Student: The target is a PKD domain-containing protein from Nocardioides.

Target sequence: MTRAFKDLTWPASTLVIQPPDGLTLVNFDTNFYTTSTSPITQTVTLVKQQVTIEATPSQYHWTFGDGETLTTTKPGAPYPKLTNTHDYLRIGTYAVSLATTYTGRYRVGDGGWQSIAETVTVEGTPQQLRVIEAQPKLVGY

Starting binder: DKLIVPATYNPKTKTLKIETPKGLPEQQLKKFKKMIPKELLKEHPELKGVKKYEWNFYDVKNQ

Modelled complex:
């Protein structure tokens, strides 16, 4: 079962960055979360038997692109909660990514669940995040 | 690049109207409301007599 668990393709978690659209401000609490929080199952046929393999997210590995990283067990939360944030201290463009570590279990037919000792880590596609400054401008009255 | 934050001053009412990104969580909005007047007065000392701030919220597009 470990070989099947590791050889299957498991989806990358959806990385959501707020503010949206790839833009944030320097010295703001940029928010990061994923909606990819539920167990996922795949069924394969091995030797005329249906084997169900379930992958459960156990850790989230956040790479902020400025040399900083974070590992959490919680997925963060959308606005207005700021539960999983990172401050960028310099302007620039950063590659932000989320990797997810899954634990696994399996069952044969309608049998009981058996734990899989090994884990699988799935790398997500990086998103580009531009960090800029705000500039006030007097434009008249 | 910078995020341009337009401001309009009415000298009759001594009111600054500041175009403000919509949808910021309260904590980020508080930082914005402190930062923008400070920088504006630094660049435009003639506005030291401002009595009122009006925050006009708009939808932020990619910039």
């Amino acid at each position: 079962m470990t070989r099947a668990f590791k050889d299957l393709t498991w989806p990358a978690s959806t990385l959501v960055i707020q503010p949206p659209d790839g833009l944030t401000l320097v010295n703001f609490d940029t928010n990061f979360y994923t909606t990819s929080t539920s167990p996922i199952t795949q069924t394969v046929t091995l030797v005329k038997q249906q084997v169900t393999i379930e992958a459960t997210p156990s850790q989230y590995h956040w790479t902020f692109g400025d040399g900083e990283t974070l590992t959490t067990t919680k997925p963060g939360a959308p606005y207005p909660k700021l539960t999983n944030t990172h401050d960028y201290l310099r302007i620039g463009t950063y590659a932000v990514s989320l990797a997810t570590t899954y634990t696994g279990r399996y069952r044969v037919g309608d049998g009981g669940w058996q734990s899989i000792a090994e884990t699988v880590t799935v790398e997500g596609t990086p998103q580009q995040l531009r960090v800029i400054e705000a500039q006030p401008k007097l434009v008249g009255y | 690049d910078k995020l341009i934050v337009p401001a309009t001053y009415n000298p009759k009412t001594k009111t600054l109207k500041i175009e403000t990104p919509k949808g910021l969580p309260e904590q980020q909005l508080k930082k914005f409301k402190k930062m923008i007047p400070k920088e504006l007065l630094k660049e435009h000392p003639e506005l030291k007599g401002v009595k009122k701030y009006e925050w006009n919220f708009y939808d932020v597009k990619n910039q």

Tutor: All structures and binding outcomes here are computed, and none has been checked by experiment.

Student: What do the binder swaps D1→W and L3→Q do in the first round?

Tutor: Predicted affinity decreases. Originally, D1 forms a salt bridge with target R130, while L3 touches target L25 and makes backbone hydrogen bonds to E133 and Q135. The variant cannot be placed reliably, so its contacts are unknown, though tryptophan lacks the charge for that bridge.

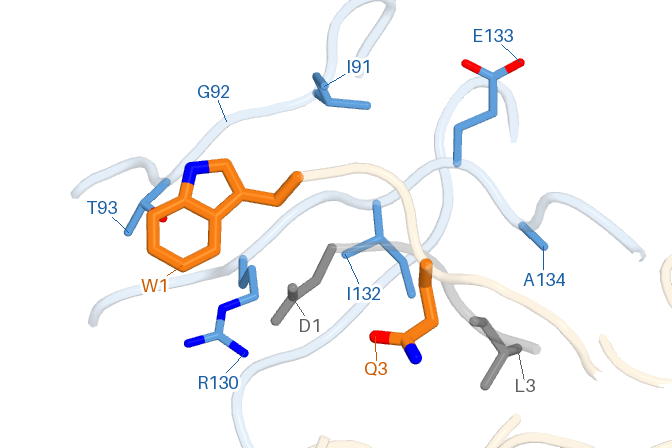
Binder swaps L3→Q and D1→W near target R130, I132 and E133, with old side chains gray, new ones orange and target residues blue. In every panel, a dashed line is a polar contact in that particular model; only those that persist from model to model count as bonds in the text.

Student: What about P25→G with L47→Y?

Tutor: The calculation disfavors them. Binder P25 rests against target Y79 and L82, and binder L47 against target L138. No dependable pose emerges afterward. Glycine may loosen its loop, or tyrosine may fit poorly.

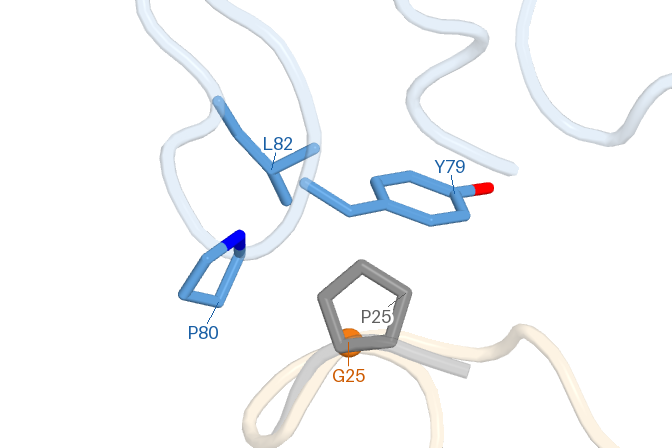
Binder P25→G, overlaid on the earlier pose, near target Y79, P80 and L82.

Student: And F32→R with L40→F, in the binder's helix?

Tutor: These are expected to reduce affinity. F32 has no stable target contact at this stage, while L40 meets target P136. The new binding geometry is uncertain, so it is only a guess that added charge or bulk disturbs the helix's packing.

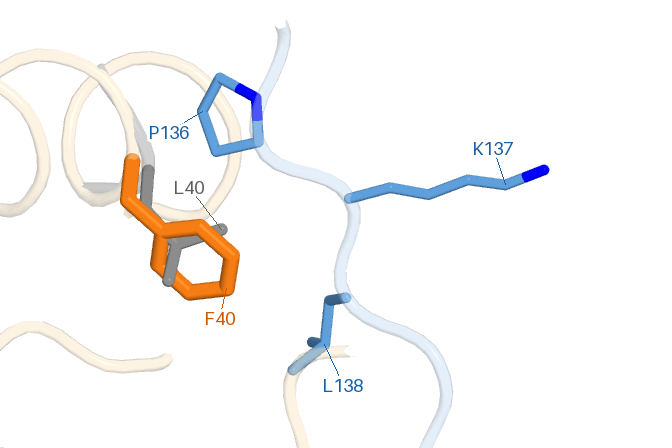
Binder L40→F, overlaid on the earlier pose, near target P136, K137 and L138.

Student: How do E39→V and L47→W fare?

Tutor: Predicted affinity falls, leaving the starting design as the running best. There, E39 lies against target P136 and L47 against target L138. With no trustworthy placement for the variant, contacts cannot explain the loss.

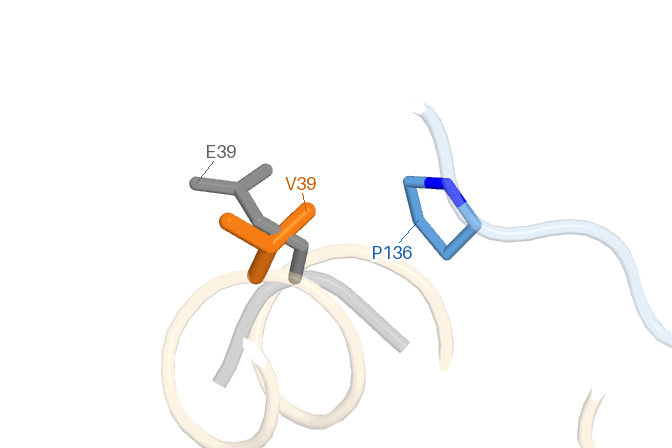
Binder E39→V beside target P136.

Student: What happens with P25→H and Q27→Y?

Tutor: Predicted affinity increases greatly, and this becomes the running best. Binder position 25 exchanges contact with target L82 for Q18 and P19, keeping Y79. Binder Q27 offers a hydrogen bond to target D29 and contact with L82; its replacement bonds to the target backbone at Q18, D29 and N31 and nestles against D29, N31, Y79 and L82. Rings bearing polar groups plausibly suit these loops by combining packing with hydrogen bonding, but neither swap is isolated. Elsewhere, binder L3 shifts from target L25 to I132.

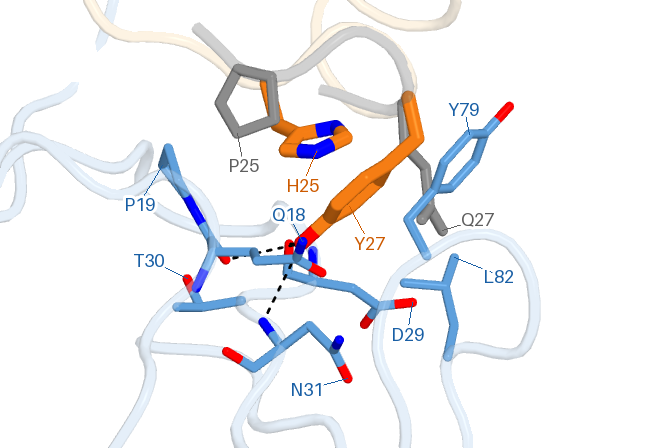
Binder Q27→Y and P25→H, with the old binder overlaid on the new pose, among target Q18, P19, D29, N31, Y79 and L82.

Student: From there, what do L3→E and E39→M do?

Tutor: They are expected to enhance affinity, and both carry forward. Binder position 3 still touches target I132 and pairs with the backbone of E133 and Q135, while position 39 stays on target P136. Methionine may suit that nonpolar ring better than glutamate does, but the unchanged partners leave the cause open.

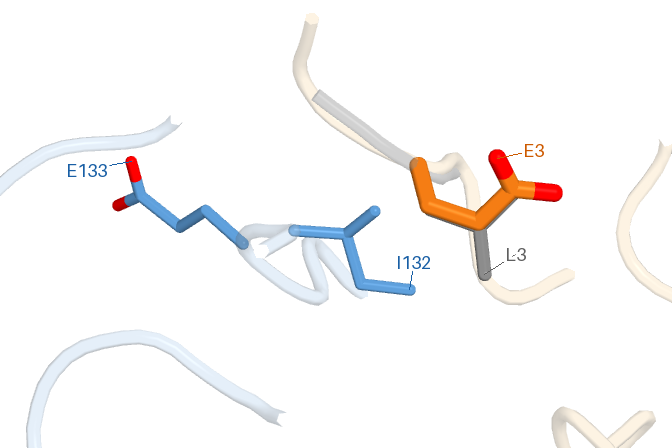
Binder L3→E beside target I132 and E133.

Student: Suppose the next round combines E3→L with E43→Q.

Tutor: Predicted affinity drops sharply. Leucine keeps glutamate's backbone bonds and contact with target I132, while binder position 43 goes from no stable contact to grazing target P136. Those small differences do not account for the loss.

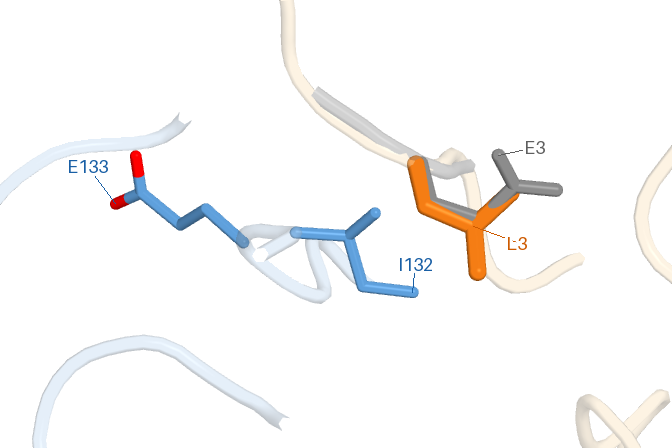
Binder E3→L beside target I132 and E133.

Student: And E3→L with A7→V?

Tutor: This pair is strongly disfavored too. Position 3 retains its partners, and valine, like alanine, touches target L138 and bonds to the backbone of K137 and V139. Since both rounds share E3→L, it is the likeliest cause, although the accompanying swaps may contribute.

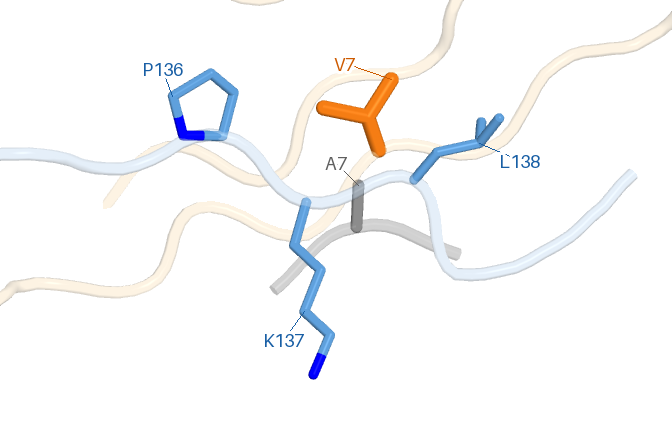
Binder A7→V near target P136, K137 and L138.

Student: What comes of P11→K with E43→Q?

Tutor: Predicted affinity is essentially unchanged, so the running best stays. Binder position 11 loses a faint contact with target Y141, and Q43 brushes target P136. Both positions seem peripheral, which further implicates E3→L in the earlier losses.

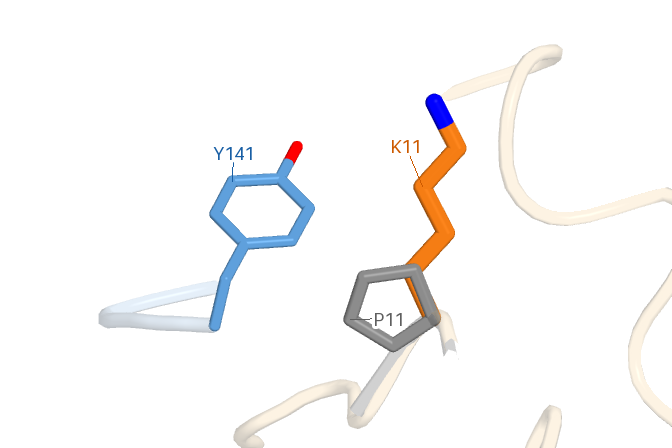
Binder P11→K near target Y141.

Student: How about K2→R and E3→Q?

Tutor: The calculation rates them about level, and neither is kept. Arginine turns lysine's contact with target E133 into a salt bridge and also reaches Q135. Glutamine preserves glutamate's contacts. Binder position 3 may therefore need polarity more than charge, unless arginine is masking a cost.

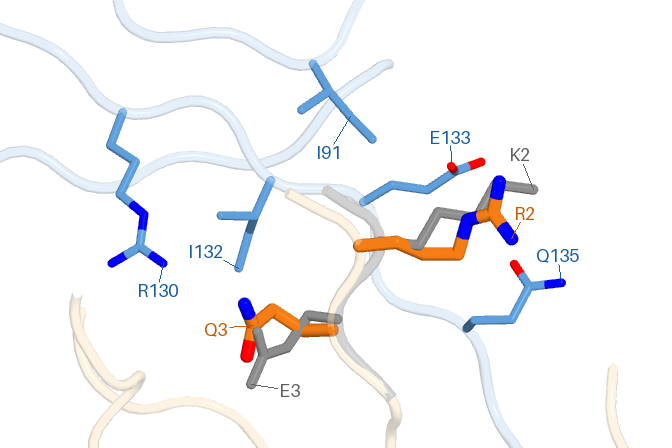
Binder E3→Q and K2→R near target I132, E133 and Q135.

Student: What do V5→E and I36→V give?

Tutor: A large decrease in predicted affinity. Binder position 5 remains against target A134 and Q135, and position 36 against target P136, but binder E3 loses its backbone bond to target E133. Partly burying a charge along the paired strands could be costly, as could shortening the side chain at 36.

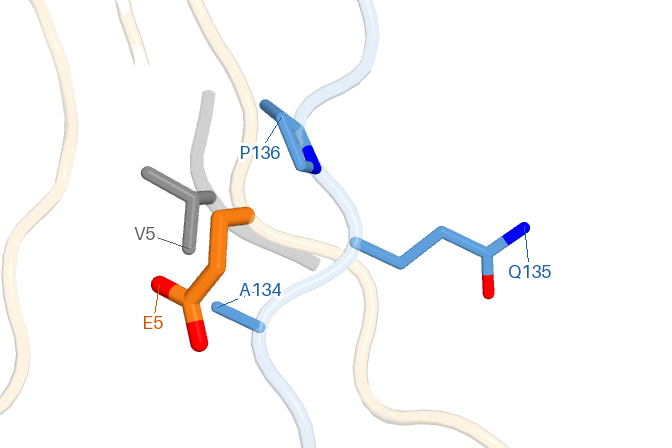
Binder V5→E beside target A134, Q135 and P136.

Student: Next, L24→I with F32→H?

Tutor: These are expected to reduce affinity substantially. In the running best, F32 sits against target L25 and F28, whereas histidine only skims F28. Binder position 24 keeps target L25 and adds L23, but binder H25 loses target Y79. A smaller, more polar ring at 32 probably covers the hydrophobic patch less well, though this round cannot separate the swaps.

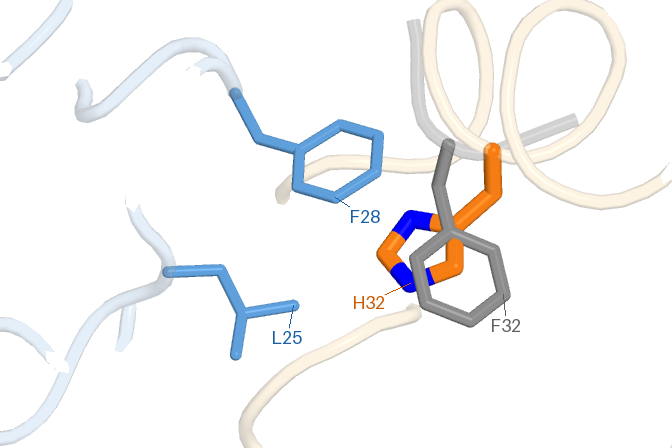
Binder F32→H, with the old binder overlaid on the new pose, near target L25 and F28.

Student: What is the result of V5→I and H25→Y?

Tutor: The calculation disfavors the pair. Both retain their partners, with isoleucine adding target P136, and tyrosine adding target P20 and a hydrogen bond to Q18. However, binder Y27 loses its bonds to the target backbone at Q18 and N31. The larger side chains may gain contact by displacing a well-placed residue.

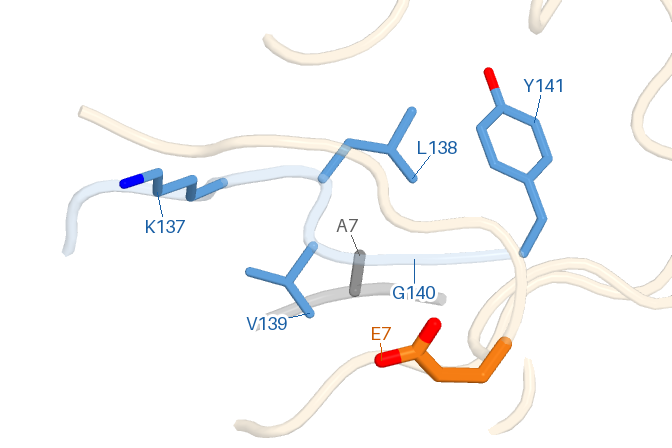
Binder A7→E, from a separate variant overlaid on the earlier pose, near target K137, L138 and V139.

Student: And how does the running best respond to A7→E with G23→R?

Tutor: Predicted affinity falls steeply. A7 pairs with the backbone of target K137 and V139 beside L138, and G23 lightly touches target P19, D21 and L23. The variant has no reliable pose. A charge beside leucine, or the loss of glycine's flexibility, could be responsible.

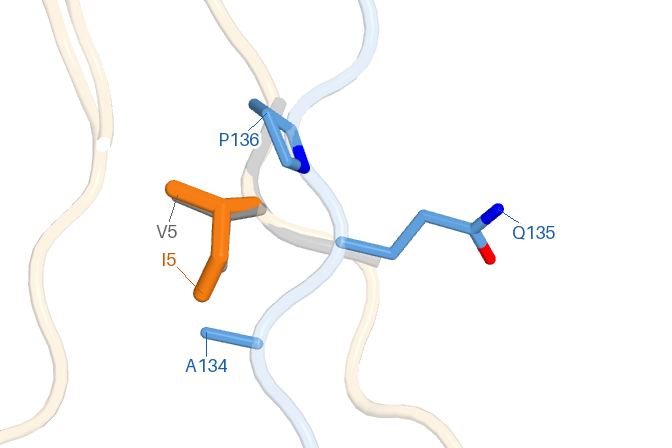
Binder V5→I, from the variant that also carries H25→Y, beside target A134, Q135 and P136.

Student: What about K22→P with L24→I?

Tutor: Predicted affinity increases, and both swaps join the running best. Where lysine only grazes target L23, proline settles against it. Binder I24 keeps target L25, and binder P21 gains target L25 and A134. Proline may stiffen the loop in a shape that fits this nonpolar surface. The presence of L24→I here also points toward F32→H as the trouble in their shared round.

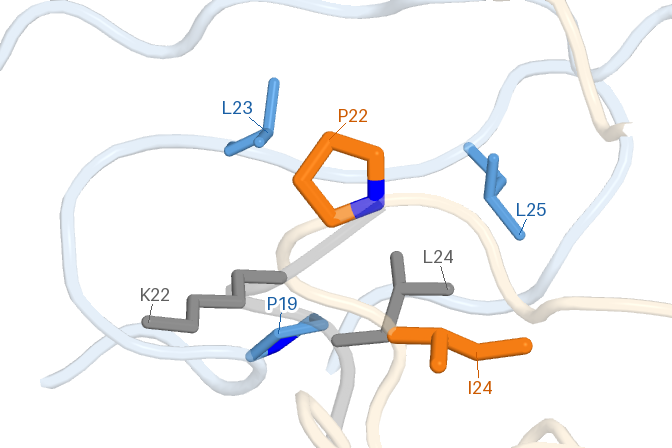
Binder K22→P and L24→I near target P19, L23 and L25.

Student: And D1→I with L40→V?

Tutor: They are expected to reduce affinity. Isoleucine keeps the backbone bond to target E133 but gives up aspartate's packing and salt bridge with R130. Valine still meets target P136 but, unlike leucine, misses K137. Either loss could matter.

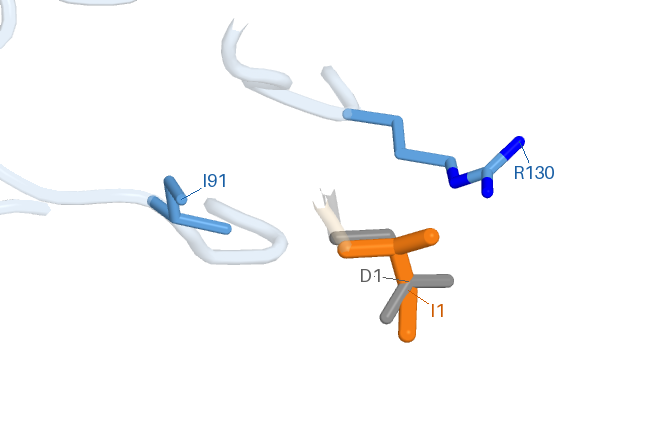
Binder D1→I near target I91 and R130.

Student: Which design is best overall?

Tutor: The one carrying L3→E, K22→P, L24→I, P25→H, Q27→Y and E39→M. Its predicted affinity is far above that of the start, and its interface is modelled with confidence.

Final binder: DKEIVPATYNPKTKTLKIETPPGIHEYQLKKFKKMIPKMLLKEHPELKGVKKYEWNFYDVKNQ

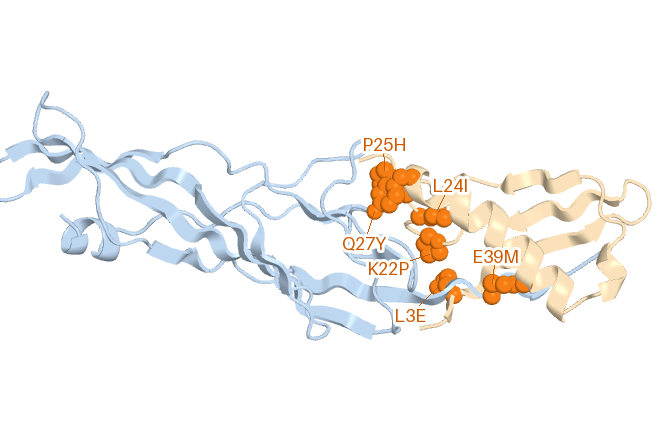
The final complex, with the target pale blue, the binder pale orange and side chains that differ from the start as orange spheres.

Student: So what does this target want from a binder?

Tutor: The predictions favor a binder strand whose positions 1, 3, 5, 7 and 9 pair with the target backbone from E133 to G140. Along it, they prefer aspartate at 1 for target R130, a polar residue at 3, and compact nonpolar residues at 5 and 7.

They also favor binder P21, P22 and I24 over target L23 and L25, and binder H25 and Y27 around target Y79, with Y27 bonding to the target's backbone. Hydrophobic helix residues complete the interface: binder F32 on target F28, and binder I36, M39 and L40 on target P136.

Because the swaps come in pairs, the cautions are inferences. The predictions argue against leucine at binder position 3, charge at 5 or 7, a polar residue at 32, and extra bulk that costs Y27 its hydrogen bonds.